Client: An arginine stands out on the strands of my target, a DUF4399 domain-containing protein from Limnohabitans sp., and I have a nanobody designed against that face.

The target, possibly one domain of the full protein: MMNISAATVLLAATGFASTALAQTGSVKLVSPIDGAMLDAPGPIQVVYEVVSGPKVDHVHLYVDGKETAVLREARGTHNLKPLSSGAHEVCIKAVTRAHVPTGLEQCNKITVQ

The starting nanobody: QVQLVETGGGLVQAGGSLRLSCAASGNISSFYFMGWYRQAPGKQRELVAAIFSDGGTLYADSVQGRFTISRDNAKNAVYLQMNSLTPEDTAVYFCNAIIMLRRGSGLPKDYWGQGTQVTVSS

Co-folded model of the target and the binder:
């Protein structure tokens, strides 16, 4: 029947929309999309978009937790070095002008086969 | 079931122009990204031009000022006007779109056309 414990859903409101409303920038890791299956070894071109806000100045690019680039354009591409076969994680993480992390990020998991 | 249909490729002399078109069919809710990639023989596929959901654009350095991307949202189409072509522009050009389907999983998906050949003779 139904039985969503609606009380459970309502308690998630304590996480406060106010923190979400404080962020006026955004980051998007456009390509490779999350879940992408990439063929054969070779360069992977990252396509990204950053919408600046009060604290969001630019992004840093991470592959498998390791910073590989500083990306300063609102929209751009970056060619990764070839990745080994298997699962990888690609993230862009927004920072202030002083390179202080903002907490705003997007990570996509990809598979090289 | 989205199809991307590319047209406008062909043979042109250096200094000439071509206009590529890519139309997307299907029950599309929104476009996150539309763009053109190209791949020359023995080269890696590279982004040439893109238009984002907010209308902003991105161009590869090698085509900046010569190529113009535009979009017709009513037709679900993207266009690439290519001017001042050189033999270095010879490649297969692929349309790419990241699309949210109206009746899909609610997640955007990556779609590619079959490619259209552009050949620039000197």
């Amino acid at each position: 029947m139904m039985n969503i414990s609606a009380a459970t859903v309502l308690l998630a409101a304590t996480g406060f929309a106010s923190t979400a409303l404080a962020q006026t920038g955004s980051v998007k890791l456009v390509s490779p999309i999350d879940g992408a299956m990439l063929d054969a070894p070779g360069p992977i071109q990252v396509v990204y978009e950053v919408v600046s806000g009060p604290k969001v100045d630019h992004v840093h690019l991470y592959v498998d937790g390791k910073e590989t680039a500083v990306l300063r354009e609102a929209r751009g591409t970056h060619n990764l070095k070839p990745l080994s076969s298997g699962a990888h994680e690609v993230c862009i993480k927004a920072v202030t002008r002083a390179h202080v992390p903002t907490g705003l990020e997007q990570c996509n998991k990809i598979t090289v086969q | 079931q989205v199809q991307l249909v590319e047209t406008g490729g062909g043979l042109v002399q250096a200094g000439g122009s071509l206009r590529l078109s890519c139309a997307a069919s299907g029950n599309i809710s929104s476009f996150y990204f539309m763009g053109w990639y190209r791949q020359a023989p023995g080269k890696q596929r590279e982004l040439v031009a893109a238009i984002f959901s907010d209308g902003g654009t991105l161009y590869a350095d090698s085509v900046q000022g010569r190529f113009t991307i535009s979009r017709d949202n009513a037709k679900n189409a993207v266009y690439l006007q290519m001017n001042s072509l050189t033999p270095e522009d010879t490649a297969v050009y692929f349309c790419n779109a990241i699309i949210m389907l109206r009746r899909g999983s609610g997640l955007p998906k990556d779609y590619w056309g079959q490619g259209t050949q552009v050949t620039v003779s000197s």

Consultant: That arginine is R75, numbering straight along each chain, with no antibody scheme for the nanobody. It shares the site with charged K28 and E49 and hydrophobic V30, I33 and V47. The structures and binding outcomes here are all predictions, with no measurements behind them.

Client: Every mutation is in the binder, and each variant is compared with the parent sequence, the best design so far. Is L58I expected to increase affinity?

Consultant: No; a decrease is expected. The binder's L58, in CDR2, lies against target R75 and G76. Isoleucine keeps only R75, and the binder's framework L47 loses target V47. The two side chains are equally large and greasy, so shape probably makes the difference.

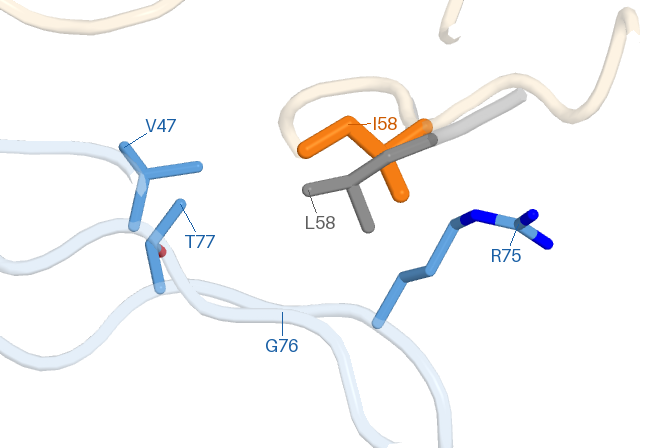
L58I beside target V47, R75, G76 and T77, with the old side chain gray, the new one orange and the target's residues blue. Here and below, any dashes link polar atoms that lie close in one sampled model; the text follows the consensus of the predictions, so the two can differ.

Client: Would F33Y tighten or loosen the grip?

Consultant: Loosen it greatly, the prediction says. F33, in the binder's CDR1, rests on target V30 and V47, and with tyrosine no reliable binding arrangement emerges. The added hydroxyl may be crowded, and valine side chains offer it no hydrogen bond.

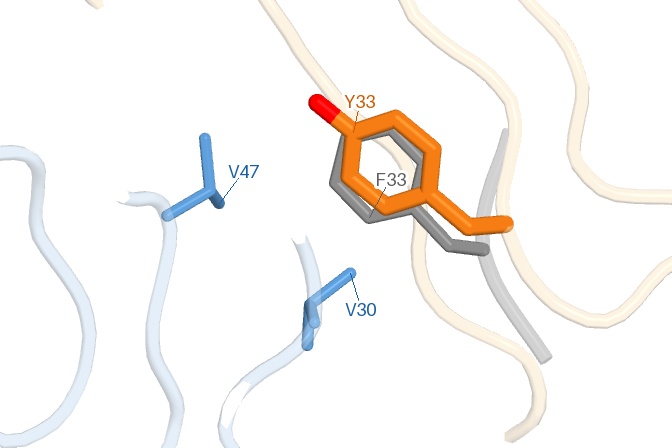
F33Y with target V30 and V47.

Client: Does F52G+D54K reduce binding?

Consultant: Yes, a sharp reduction is predicted. In the binder's CDR2, F52 covers target V30, E49 and R75, while D54 forms a salt bridge with R75, despite sitting near the like-charged E49. The variant has no dependable pose. Losing the ring or facing R75 with a positive charge could each be responsible.

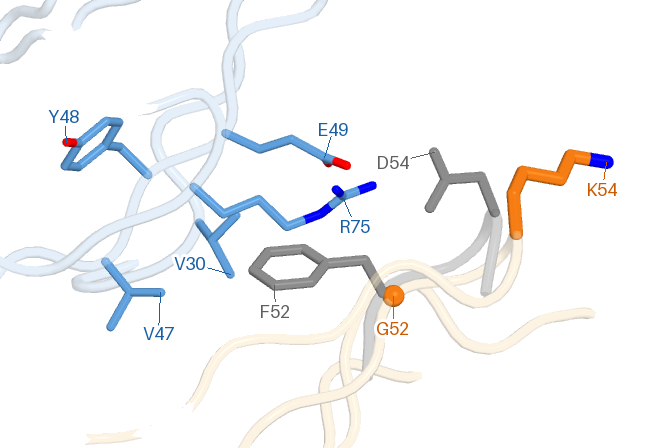
F52G+D54K overlaid on the parent's pose, near target V30, E49 and R75.

Client: What's F52Y likely to do to binding?

Consultant: Likely diminish it severely. The ring that meets target V30, E49 and R75 is still there, yet the complex cannot be placed with confidence. A hydroxyl might seem welcome near charged residues, but perhaps the fit leaves no room for it.

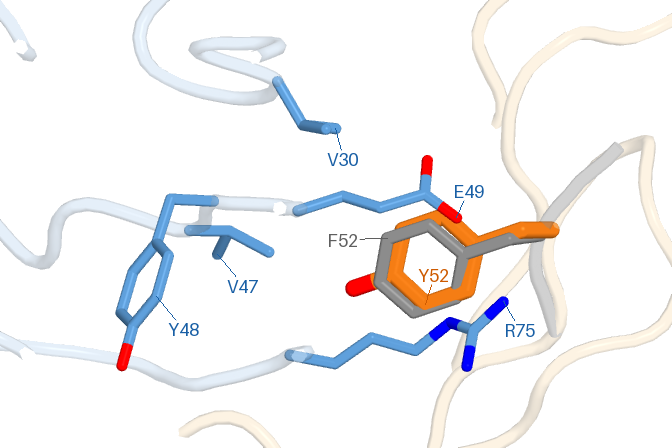
F52Y overlaid on the parent's pose, near target V30, E49 and R75.

Client: Is G56Q expected to raise affinity?

Consultant: No; a large drop is expected. The binder's G56, in CDR2, only grazes target R75, and glutamine leaves the pose uncertain. So faint a contact explains little. Glycine may allow a backbone turn that other residues adopt less easily.

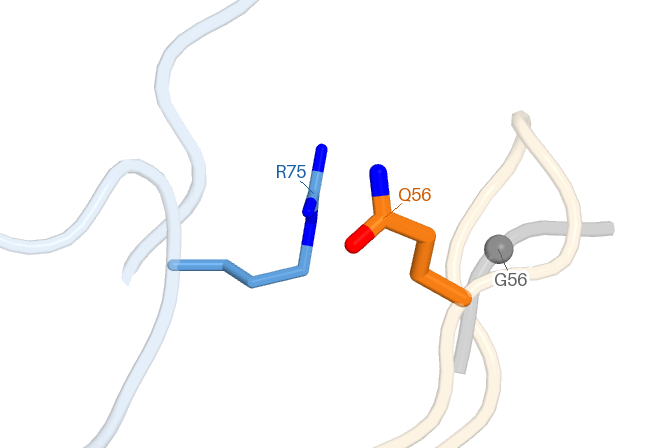
G56Q with target R75.

Client: Would G56Y+L58M make the hold tighter or looser?

Consultant: Much looser, by prediction. A bulky ring replaces the glycine next to target R75, and flexible methionine replaces the leucine on R75 and G76. No trustworthy pose results. Losing glycine may be enough, given G56Q, but this pair cannot separate the effects.

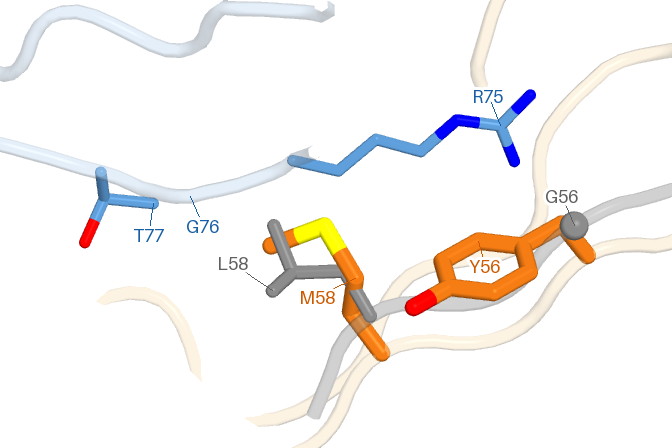
G56Y+L58M with target R75, G76 and T77.

Client: Does F33L weaken binding?

Consultant: Yes, it is predicted to weaken it greatly, with no well-defined complex. Leucine is hydrophobic too, but it may be too small to span target V30 and V47 as the flat ring does.

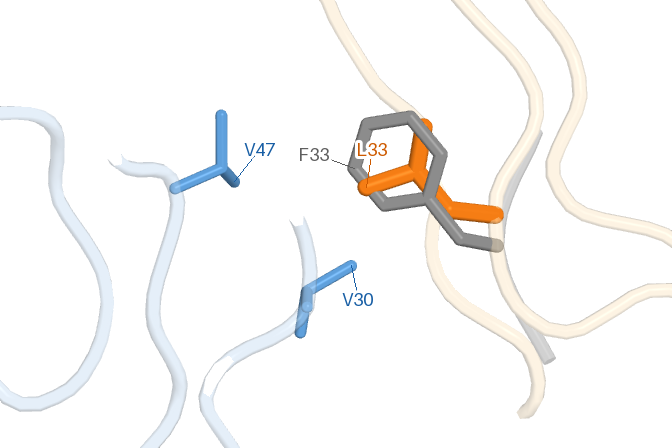
F33L with target V30 and V47.

Client: What's the likely effect of F52Y+L58I?

Consultant: Likely a steep loss of binding. Both original residues lean on target R75, and with both replaced there is no credible pose. Each mutation is unfavorable alone, and neither appears to compensate for the other.

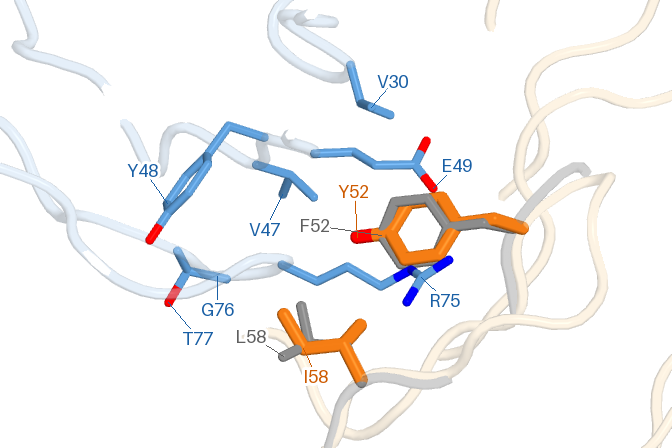
F52Y+L58I overlaid on the parent's pose, near target V30, E49, R75 and G76.

Client: Should we expect higher affinity from L58N+I98L?

Consultant: No; expect it to be far lower. Asparagine puts a polar amide where leucine meets target R75 and G76. In CDR3, I98L moves the branch of a side chain resting on target V30 and I33. The pose becomes unreliable, and either change could be the cause.

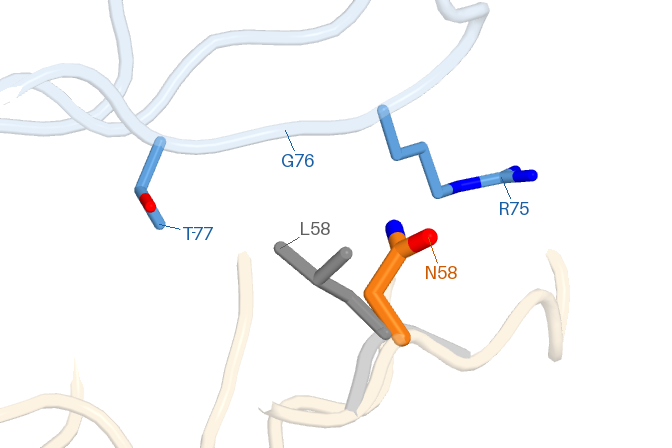
L58N overlaid on the parent's pose, near target R75, G76 and T77.

Client: Would L58V tighten or loosen the grip?

Consultant: Neither, likely. However, the binder sits differently, with valine just brushing target V47 where leucine lay on R75 and G76. The tie therefore doesn't show that valine can fill leucine's place. The starting design remains the parent sequence.

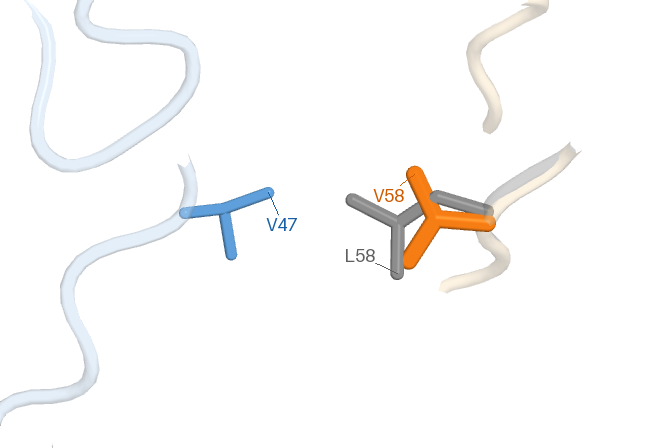
L58V near target V47, with the old binder overlaid on the new pose.

Client: Does L107K reduce binding?

Consultant: No, it is predicted to increase it. The binder's L107, in CDR3, has no consistent contact with the target, whereas lysine just reaches target D34. Opposite charges may help, as might replacing a possibly exposed leucine, but the contact is too light to be sure. L107K joins the parent sequence.

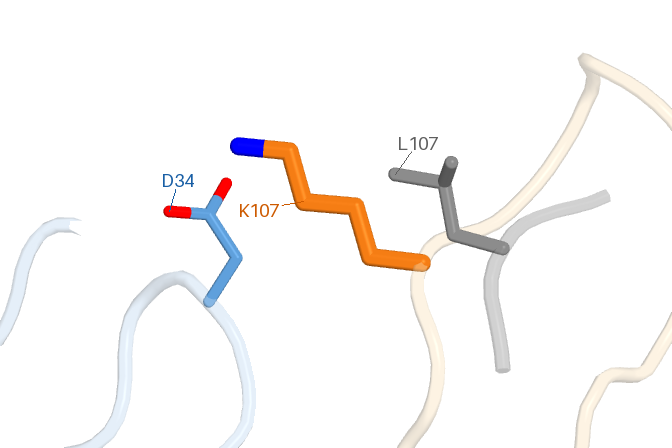
L107K with target D34.

Client: What's F33W likely to do on that parent?

Consultant: Likely diminish binding drastically, with no convincing pose. Tryptophan's double ring may be too much for the space over target V30 and V47. With tyrosine and leucine also faring poorly, this spot seems particular about size and shape.

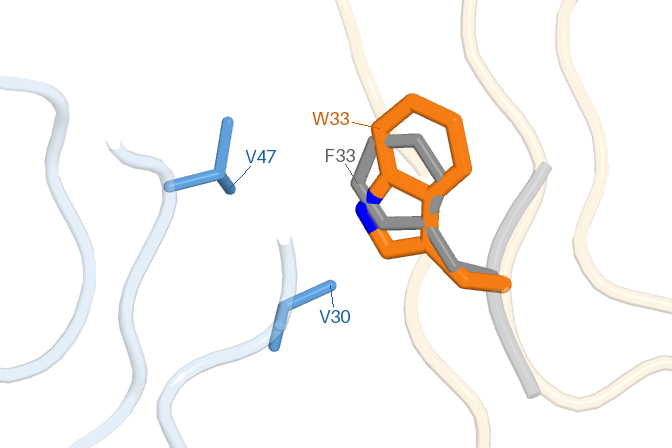
F33W overlaid on the parent's pose, near target V30 and V47.

Client: Is D54P+L58S expected to increase affinity?

Consultant: No; a large decrease is expected, and the pose is left unresolved. Proline cannot make the salt bridge to target R75 and restricts the CDR2 backbone. Serine offers little of leucine's surface to R75 and G76. Their shares of the loss are unknown.

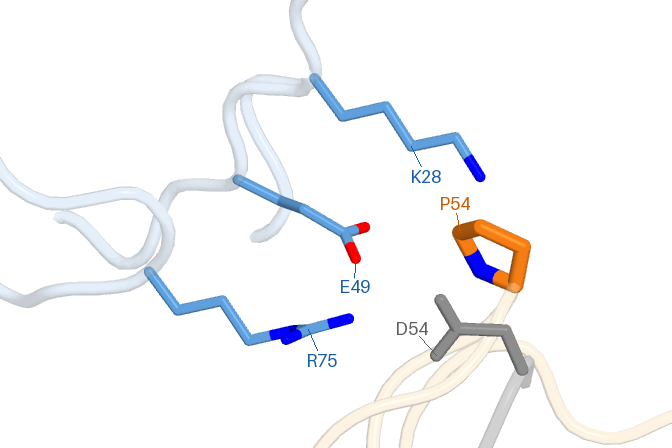
D54P overlaid on the parent's pose, near target K28, E49 and R75.

Client: Would I99V+G106N firm up the hold or relax it?

Consultant: Firm it up, according to the prediction. Neither CDR3 position touches the target consistently, before or after, though the binder's F52 gains a contact with target V47. The loop may be settling differently, but the contacts give no clear explanation, and neither mutation can take sole credit. Both enter the parent sequence.

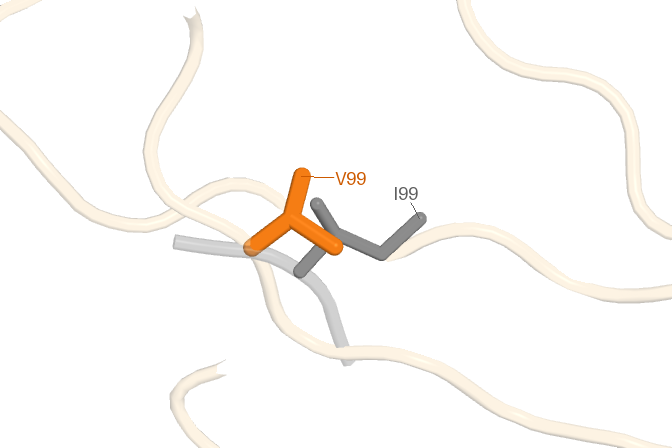
I99V, with no target residue close enough to be drawn.

Client: Does D110M cut into binding?

Consultant: Yes, a reduction is predicted. The binder's D110, in CDR3, sits against target I33, and so does methionine. A greasy partner for isoleucine sounds sensible, and the contacts don't account for the loss. Aspartate may help shape the loop or suit a partly wet edge.

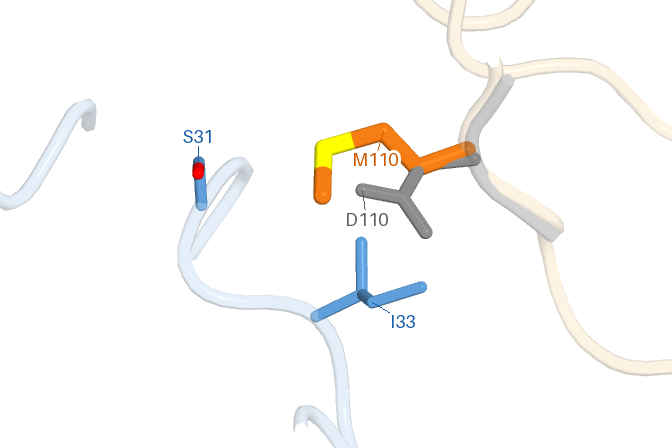
D110M with target S31 and I33.

Client: What's F33L likely to do now that the parent sequence carries L107K+I99V+G106N?

Consultant: Likely diminish binding again, though less severely. This time there is a pose to read: leucine keeps target V30 but loses V47. The binder's L47 also loses target T77, its F52 loses V30 and its L58 loses R75. That suggests the ring helps seat its neighbors.

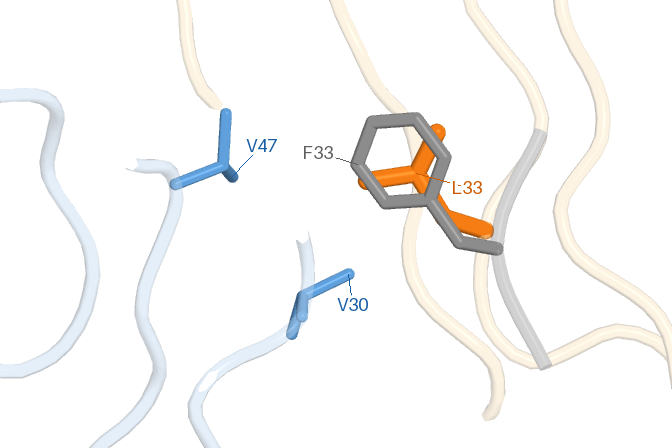
F33L in the updated parent, with target V30 and V47.

Client: Is P108L expected to improve affinity?

Consultant: Yes, an increase is expected. Proline in CDR3 only skims target I33, while leucine settles against both I33 and K28, whose long hydrocarbon stem can suit a greasy partner. The binder's M100 now meets K28 too, and its Y32 lies against target E49 and hydrogen-bonds to it.

In exchange, binder F33 loses target V47, and F52 loses V30 and V47. Leucine's reach and a freer backbone may let the interface shift toward K28. P108L is carried into the parent sequence.

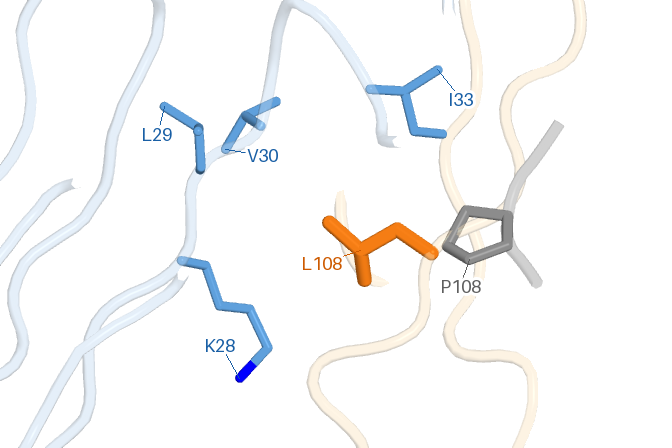
P108L with target K28, L29, V30 and I33.

Client: Would F52K+N106I tighten or loosen the grip?

Consultant: Loosen it greatly, in the prediction, leaving no reliable pose. In this parent, binder F52 lies on target E49 and R75, and binder N106 now rests against target Q106, with a backbone hydrogen bond. Lysine might pair with E49, but it loses the ring and brings positive charge near R75. Isoleucine might disturb the fit at Q106. Either could matter.

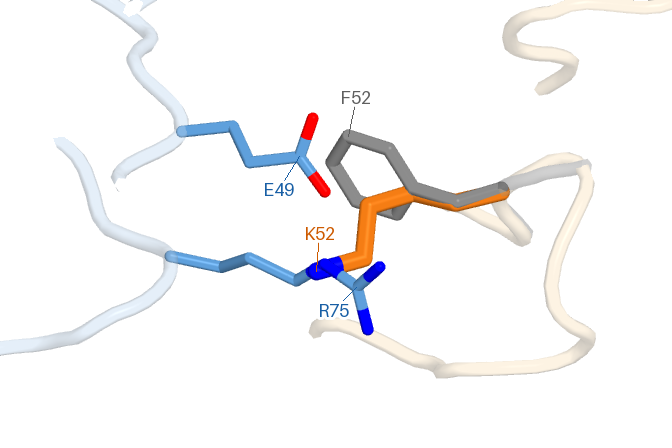
F52K overlaid on the parent's pose, near target E49 and R75.

Client: Which design comes out best overall?

Consultant: The one carrying I99V+G106N+L107K+P108L, all in CDR3. It is predicted to bind far better than the start, with a confidently modelled interface.

Its sequence: QVQLVETGGGLVQAGGSLRLSCAASGNISSFYFMGWYRQAPGKQRELVAAIFSDGGTLYADSVQGRFTISRDNAKNAVYLQMNSLTPEDTAVYFCNAIVMLRRGSNKLKDYWGQGTQVTVSS

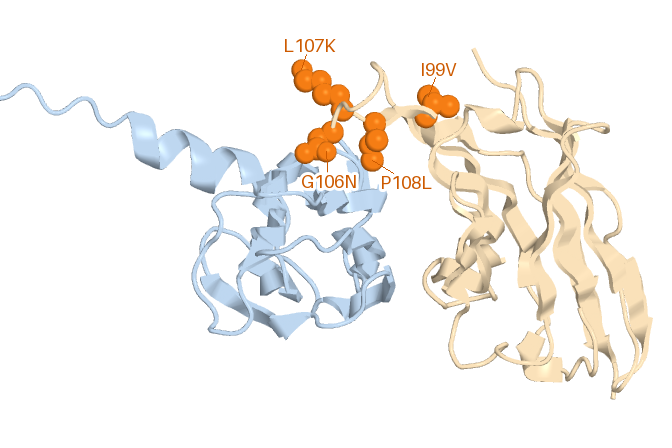
The final complex, with the target pale blue, the binder pale orange and side chains that differ from the start as orange spheres.

Client: So what does this target want from a binder?

Consultant: The predictions favor hydrophobic cover for target V30, supplied by binder F33, I98 and the ring of Y32, which also hydrogen-bonds to target E49. Around target R75 they favor phenylalanine at binder position 52, glycine at 56 and leucine at 58. Aspartate at 54 supplies the salt bridge, though it is never changed alone.

In CDR3, they favor leucine at 108 against target K28 and I33, with M100 also on K28, aspartate over methionine at 110, and lysine over leucine at 107. V99 and N106 are supported only as a pair. The framework contributes too, though it goes untested: binder Q44 meets target P43, and binder L47 rests on target V47 and makes a backbone hydrogen bond to Q45.

The predictions argue against resizing the side chain at binder position 33, adding a hydroxyl to either phenylalanine, or putting bulk at 56. Even similar-looking replacements can be costly in that core, while the modelled gains come from CDR3 positions that start with little or no target contact.